Substitutions in a minibinder against ribonuclease VapC

Target, the bacterial ribonuclease VapC: MTPDVNVLVAAFRSDHPHHIVARPWLEQAVAAVSSGTTLTVMPMVVASFLRLVTSPRIFRSPTPIEQAVDFVDALLAVPGVQLMELGSEWPRLRRLCLDKQFAGNLLPDAWLAAAVVHSGEHLVSFDRDFRKSINRAHFTLLEASA

Starting design, a 65-residue minibinder: MMSPSEREQIKSSLSKLREFMASEPTGDYEYAKERFKAILAKPEDERSEDEADLLDLLRLAFNWP

Predicted starting complex, target first:
């Protein structure tokens, strides 16, 4: 399984409205590695996470970069958690751009979708719009509270 | 099957992650939401480049429509 940036931000920041859902999800995902489940972290998700939680434009009390990096390091240090190597997904992203006319601000999500599908991963996100680019066999929508 | 040492490492890592995730509420969500609403109230062609960028950041951070 691999979390989208909105899941990591929500799990990490207790002042996030989806924290109550995202934190248990991440804790269970890490714990499940002991039983043979994998947790994969996408490089673009790490980059976006670090950018968002450290932003004084978003948070009056942004996370210091040292603390944000330490959180990512703690996650990647878990046995069976891996940072995915990317690049081989380009033919799929190229096809999405040409067939679905993804452009501009849609492209970061299109790349994540291409990486997920190409690698056979399973994306977990709060963003229902991924249903437009990722088959439900490779996508789980987290609901913000019942 | 994981070794006992690997299972212990997972427990230690989970404890560390929980410490990071125990930050205190700051009211930052409500402030960010009011800024989001204020920008959205403007027609798209009247938003500054900085306002458009902030809107994108807030949508990404909070999964807002």
């Amino acid at each position: 399984m691999t979390p989208d940036v909105n899941v990591l931000v929500a799990a990490f920041r207790s002042d996030h409205p989806h924290h109550i859902v995202a934190r248990p999800w991440l804790e269970q995902a890490v714990a499940a590695v002991s039983s043979g489940t994998t947790l994969t972290v996408m490089p673009m998700v790490v980059a976006s996470f670090l950018r968002l939680v450290t932003s004084p434009r978003i948070f009056r009390s942004p996370t210091p970069i040292e603390q944000a990096v330490d959180f990512v390091d703690a996650l990647l240090a878990v046995p069976g958690v891996q940072l995915m190597e990317l690049g081989s997904e380009w033919p799929r992203l190229r096809r999405l751009c040409l067939d679905k006319q993804f452009a501009g601000n849609l492209l970061p999500d299109a790349w994540l979708a291409a990486a997920v599908v190409h690698s056979g991963e399973h994306l977990v996100s709060f963003d229902r719009d991924f249903r437009k680019s990722i088959n439900r066999a490779h996508f789980t929508l987290l609901e913000a509270s019942a | 099957m994981m070794s006992p040492s690997e299972r212990e490492q997972i427990k230690s890592s989970l404890s560390k992650l929980r410490e990071f995730m125990a930050s205190e509420p700051t009211g930052d969500y409500e402030y960010a939401k009011e800024r989001f609403k204020a920008i959205l109230a403007k027609p798209e062609d009247e938003r500054s480049e900085d306002e458009a960028d902030l809107l994108d950041l807030l949508r990404l951070a909070f999964n807002w429509p």

The binder's first helix lies along a largely nonpolar target surface that includes Val30, Phe71, Ala74 and Leu75. Its second and third helices meet the target's Arg13–Pro17 and Arg57–Ser61 loops, and the third also reaches target Leu52. All structures here are predicted, and every effect on binding is computed from them rather than measured. Each variant is compared with the template, the best design up to that point.

Q: What does L57I+L58A do in helix 3?

A: It comes out behind in the prediction. Ile57 keeps leucine's contacts with target Leu52 and Ile58 and adds Arg51, but Ala58 hardly reaches target Ile58, and binder Leu60 loses its packing. Thinner nonpolar contact may be the cost.

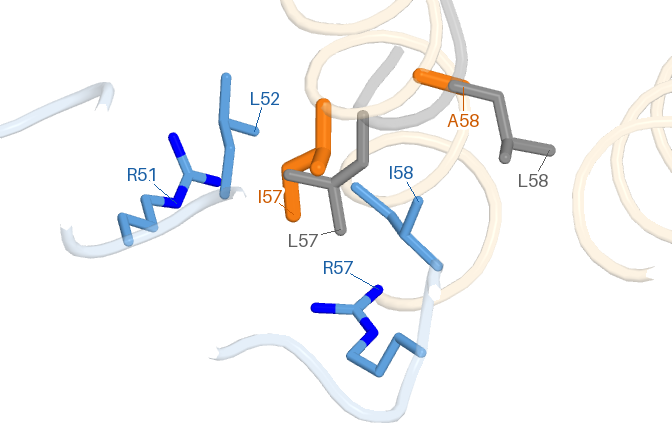
L57I+L58A near target Arg51, Leu52 and Ile58, with old side chains gray, new ones orange and target residues blue. Throughout, dashed lines are the polar contacts of just the one model drawn; only those that persist from model to model count as bonds in the text.

Q: How does A61K, later in that helix, fare?

A: It is a far poorer predicted binder, with no reliable pose. Ala61 sits against target Leu52 and Ile58, and its backbone hydrogen-bonds to target His16. A long, charged side chain probably cannot fit that nonpolar spot.

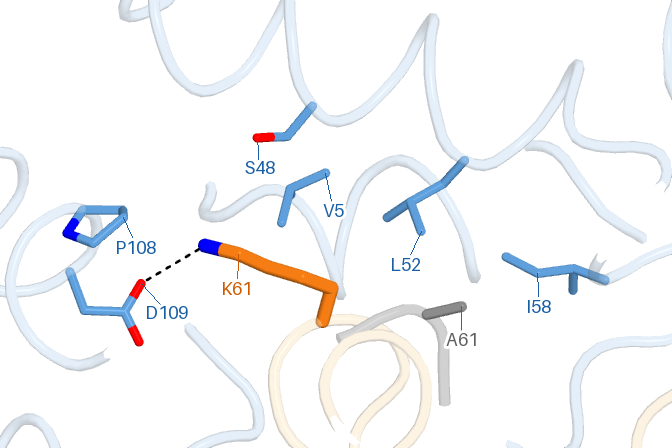
A61K near target Leu52, Ile58 and Asp109.

Q: What follows from D53R+L57D, both in helix 3?

A: Predicted affinity increases, and this becomes the template. Asp57 gives up leucine's contact with target Ile58 but keeps Leu52 and forms a salt bridge with target Arg51. Arg53 makes no lasting contact, so the bridge is the likelier cause, though this pair cannot establish that.

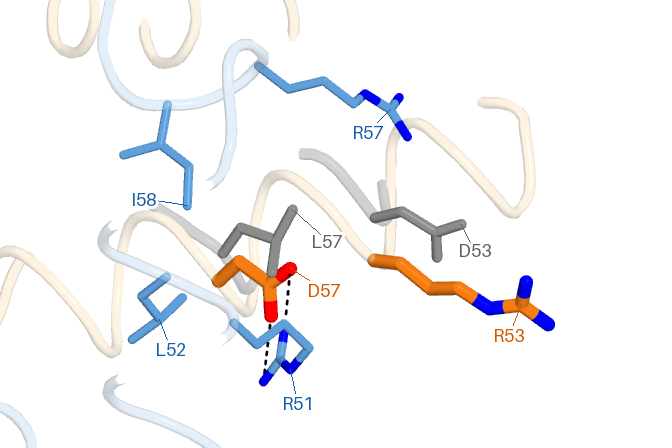
D53R+L57D near target Arg51, Leu52 and Arg57.

Q: And D50E+F62L, at opposite ends of helix 3?

A: The pair is predicted to be deleterious. Either acid at position 50 only grazes target Arg57. Phe62 rests on target His16, Pro17, Ile58 and Phe59, whereas Leu62 just brushes His16 and His18, suggesting that the ring is missed.

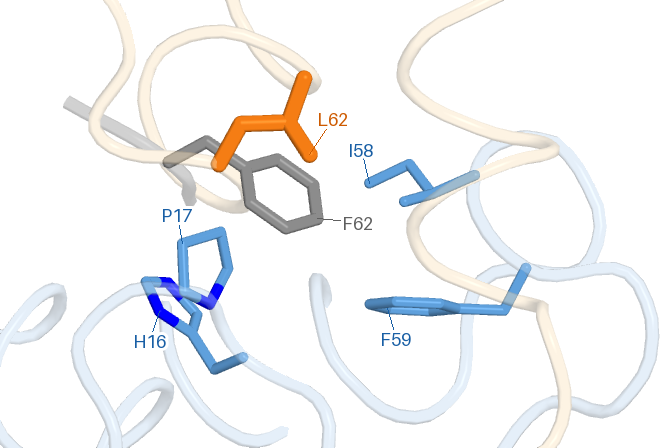
F62L beside target His16, Pro17, Ile58 and Phe59.

Q: What about M2E+Y31K, at the N-terminus and in helix 2?

A: The variant is predicted to bind more weakly. Of Met2's target partners, Val33, Ser34 and Pro79, glutamate keeps only Ser34. Lys31 loses tyrosine's packing and its hydrogen bond to the backbone of target Pro56, and brings positive charge near target Arg60. Either change could be responsible.

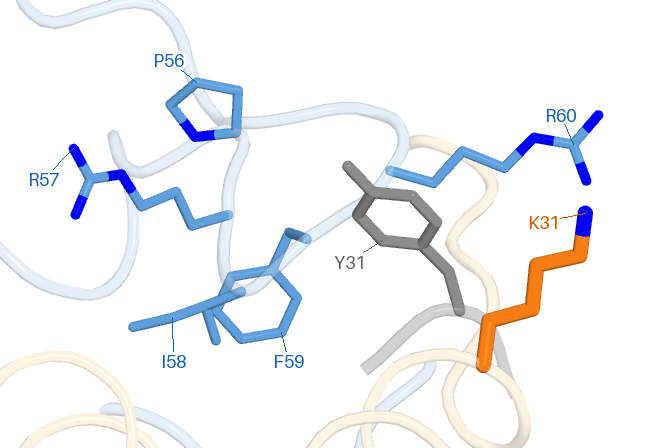
Y31K beside target Pro56, Ile58 and Arg60.

Q: How does S13A+E24L, in helix 1 and the following loop, compare?

A: Predicted affinity decreases. Ala13 touches target Val78 as serine does, and Leu24 adds packing on target Arg13 and Asp15. However, binder Ile10, Phe20 and Met21 each lose a contact, so helix 1 may sit less well.

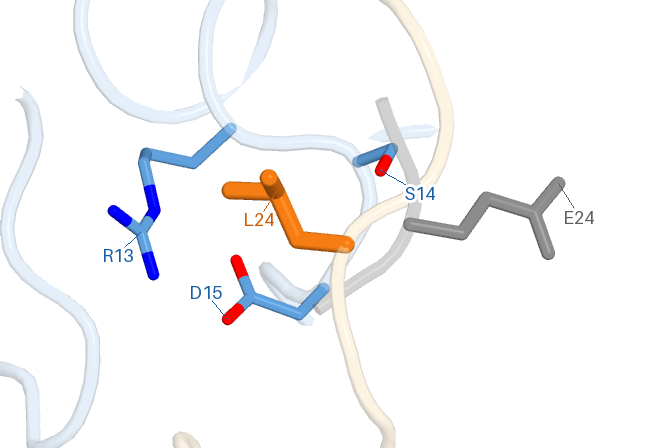
E24L beside target Arg13, Ser14 and Asp15.

Q: What happens with L17K+A61E, in helices 1 and 3?

A: It comes out far behind in the prediction, which finds no dependable pose. Leu17 nestles among target Val30, Phe71, Ala74 and Leu75, and position 61 also faces nonpolar surface. Burying either charge would probably be costly.

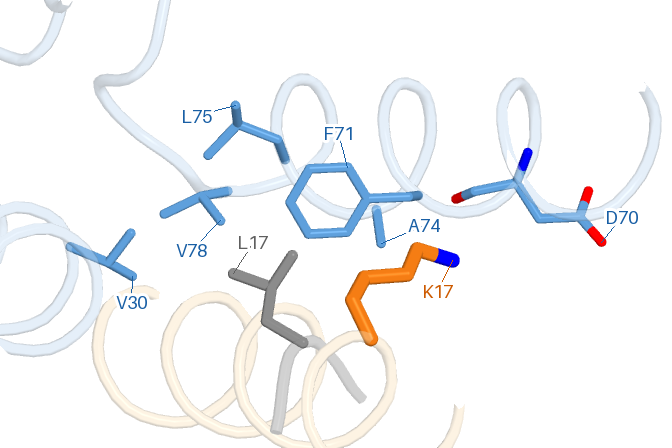
L17K, laid onto the template's pose, among target Val30, Phe71, Ala74 and Leu75.

Q: Does L54Y in helix 3 change anything?

A: It is predicted to be neutral, and the template stays. Tyr54 lies against target Arg57 as leucine does and adds a hydrogen bond to its backbone. Lost contacts between binder Tyr31 and target Ile58 and Phe59 may offset that gain.

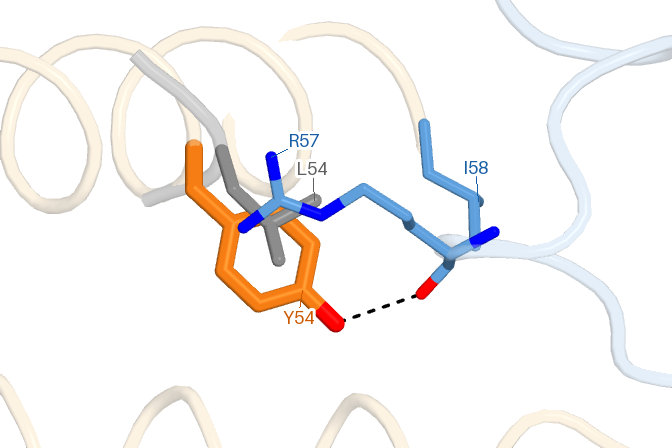
L54Y beside target Arg57 and Ile58.

Q: What is the effect of L14E in helix 1?

A: The result is a poorer predicted binder. Leu14 packs against target Glu27 and Val30, while Glu14 scarcely touches the target, and neighboring contacts loosen. An acid probably suits neither the nonpolar valine nor the like-charged glutamate.

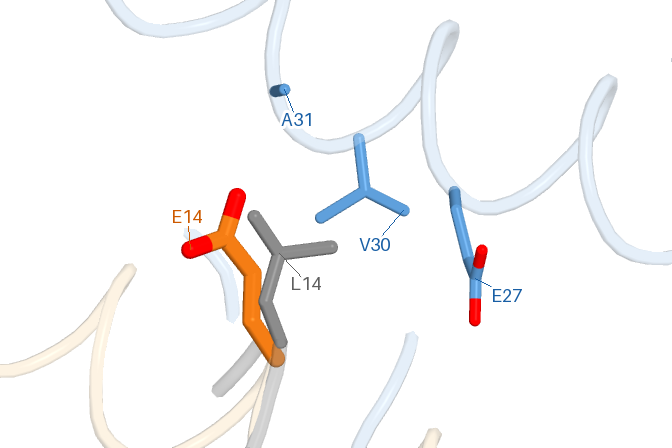
L14E near target Glu27, Val30 and Ala31.

Q: Where does D28E+L54Q, in helices 2 and 3, land?

A: It comes out behind in the prediction. Glu28 keeps the hydrogen bonds to the backbone of target Arg60 and Ser61 but loses aspartate's salt bridge with target Arg13. Gln54 makes the same contacts as the tolerated Tyr54, so the longer acid is the likelier problem.

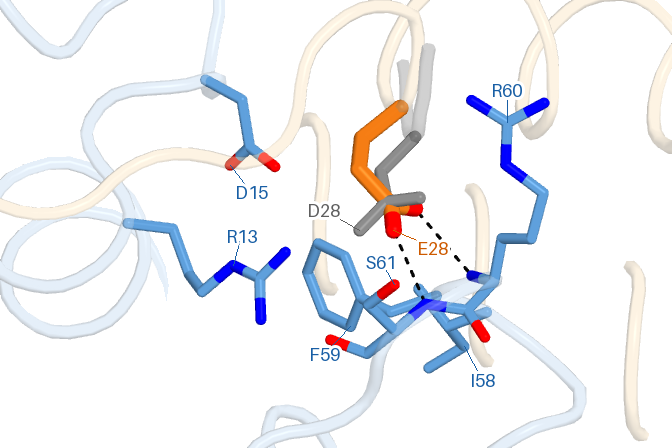
D28E among target Arg13, Asp15, Arg60 and Ser61.

Q: What does A61V+F62Y do at the end of helix 3?

A: It is predicted to bind more tightly and is carried forward. Val61 keeps the backbone bond to target His16 and packs on target Leu52 and Ile58, which alanine does not do in the outgoing template. Tyr62 retains target His16 and Pro17 but leaves Ile58 and Phe59. Better filling by valine is plausible, though neither substitution is tested alone.

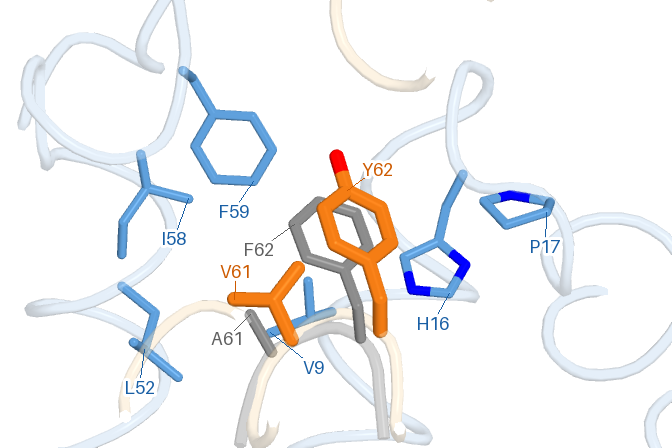
A61V+F62Y near target His16, Pro17, Leu52 and Ile58.

Q: What if R53D restores the original residue in helix 3?

A: Predicted affinity is essentially unchanged, so Arg53 stays. Aspartate removes a like charge near target Arg57 but makes no stable contact itself. This indifference suggests that L57D supplies the earlier gain from D53R+L57D.

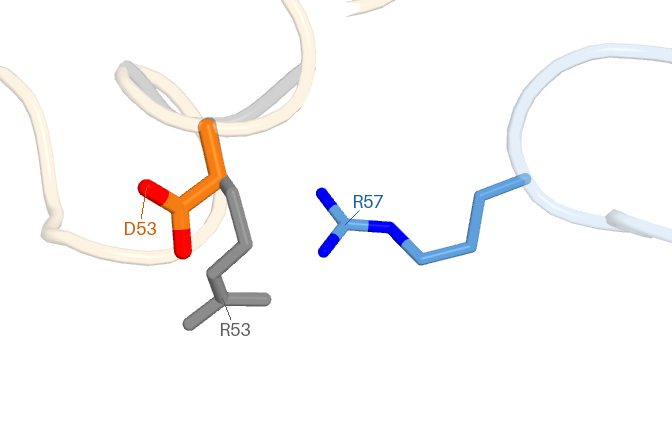
R53D near target Arg57.

Q: How does R35F+L60K, in helices 2 and 3, perform?

A: Predicted affinity decreases. Phe35 cannot make arginine's hydrogen bond to the backbone of target Arg57. Lys60 gives up leucine's packing on target Leu52 and places positive charge near target Arg51. Both changes could contribute.

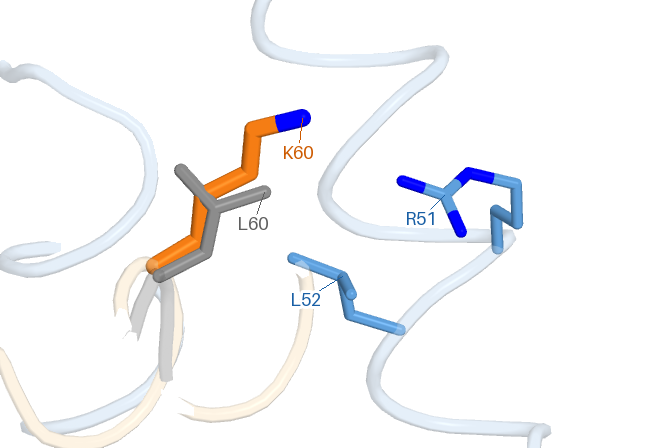
L60K beside target Arg51 and Leu52.

Q: What comes of Y31V in helix 2?

A: It is predicted to be neutral and is not adopted. In this template Tyr31 packs only on target Arg60, which valine hardly reaches. The ring seems dispensable here, so M2E+Y31K may suffer more from its new charges or from losing Met2.

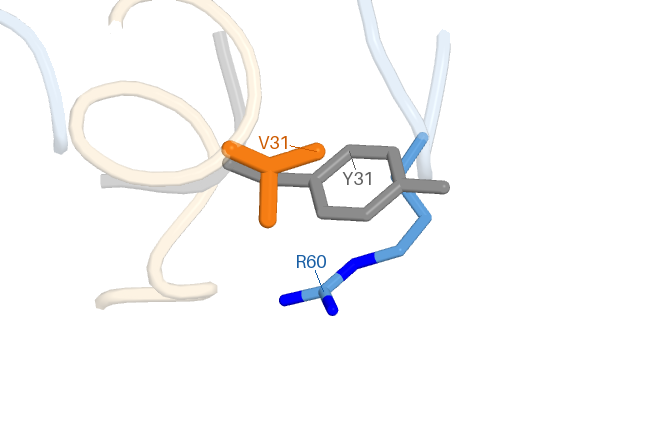
Y31V beside target Arg60.

Q: And V61W in helix 3?

A: The variant is predicted to bind much more weakly. Trp61 keeps the backbone bond to target His16 but trades target Leu52 and Ile58 for Val9 and Phe59, while binder Asn63 loses its packing on target Phe126. The indole is probably too bulky to let the helix settle.

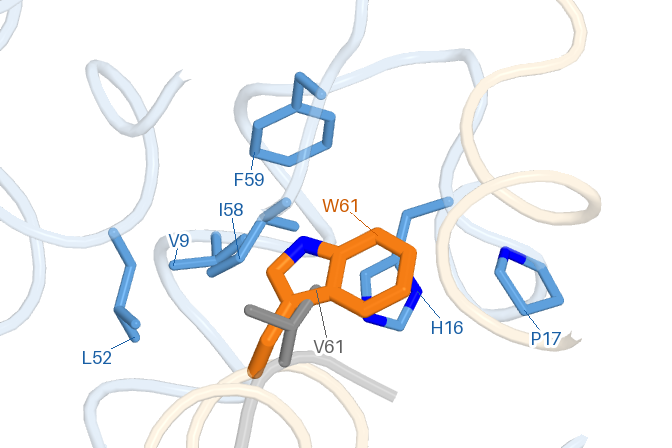
V61W among target Val9, His16, Leu52 and Phe59.

Q: What does E24Q do in the loop after helix 1?

A: It is predicted to be beneficial and joins the template. Glu24 only skims target Ser14, whereas Gln24 packs on target Phe12 and hydrogen-bonds to target Thr63. Binder Pro25 and Gly27 gain backbone bonds to target Arg13 and Asp15. Leucine, in the earlier pair, also removes the charge, so the amide's hydrogen bonding may be what counts.

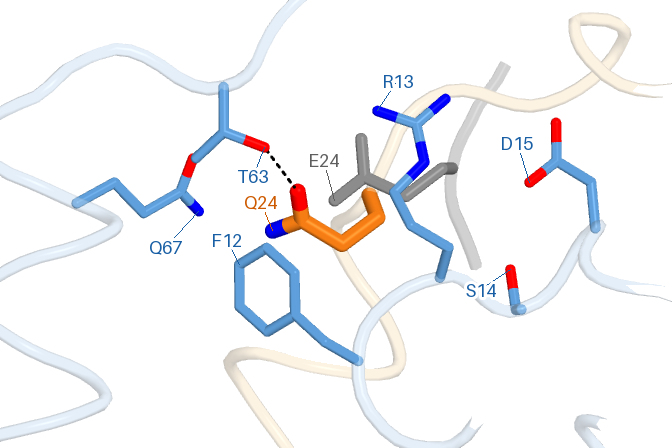
E24Q near target Phe12, Ser14 and Thr63.

Q: How does L17Y in helix 1 turn out?

A: Predicted affinity decreases sharply. Tyr17 keeps target Leu75 but exchanges Phe71 and Ala74 for Leu26 and Val30, and the binder's N-terminal end loses contacts with target Val33 and Pro79. The larger, polar-tipped ring probably displaces the helix.

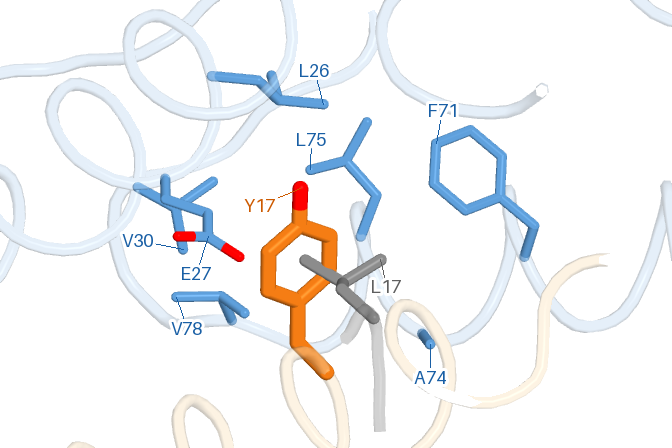
L17Y among target Leu26, Val30, Phe71 and Leu75.

Q: What about F20L, a turn further along helix 1?

A: It is a better predicted binder and is kept. Leu20 touches target Gln67, Asp70 and Phe71 just as phenylalanine does, so the contacts do not explain the gain.

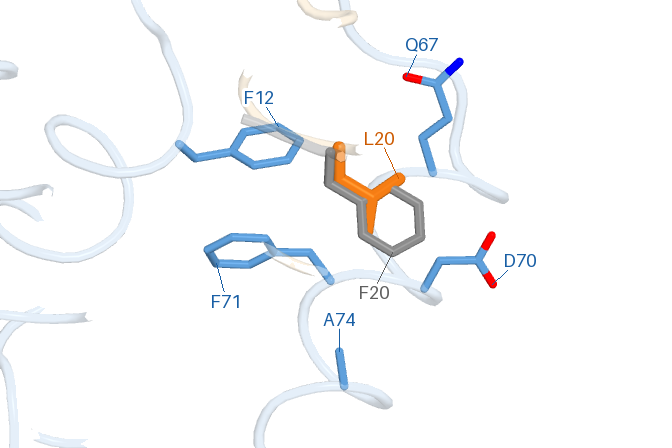
F20L beside target Gln67, Asp70 and Phe71.

The best design overall carries F20L+E24Q+D53R+L57D+A61V+F62Y. It comes out far ahead of the start in the prediction, with a confidently modelled interface.

Final design: MMSPSEREQIKSSLSKLRELMASQPTGDYEYAKERFKAILAKPEDERSEDEARLLDDLRLVYNWP

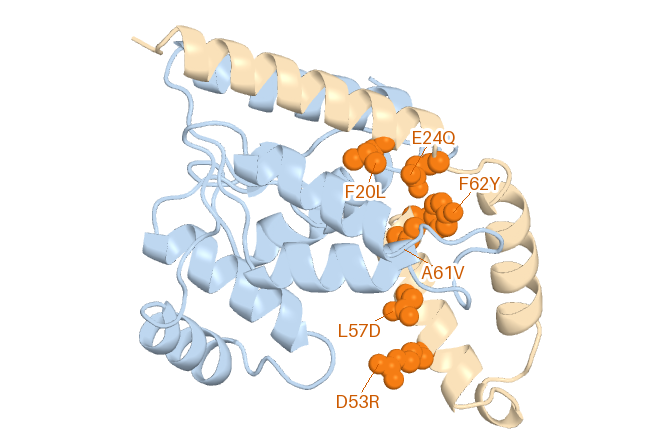
The final complex, with the target pale blue, the binder pale orange and side chains that differ from the start as orange spheres.

On binder helix 1, the predictions favor leucines at positions 14, 17 and 20, covering the target surface around Val30, Phe71 and Leu75. They disfavor an acid at 14 and, strongly, tyrosine at 17. In the following loop they favor Gln24, a neutral hydrogen-bonding partner for target Thr63. Asp28 and Arg35 appear worth keeping for their bonds to the target's loops, although each is changed only in a pair.

On helix 3, the favored combination is an acid at 57 facing target Arg51, a small nonpolar residue at 61 and leucine at 60 against target Leu52, and an aromatic ring at 62 on target His16 and Pro17. Positions 31, 53 and 54 tolerate the single substitutions tried. Above all, the predictions favor keeping charge and extra bulk out of positions 17 and 61, where the largest losses cluster.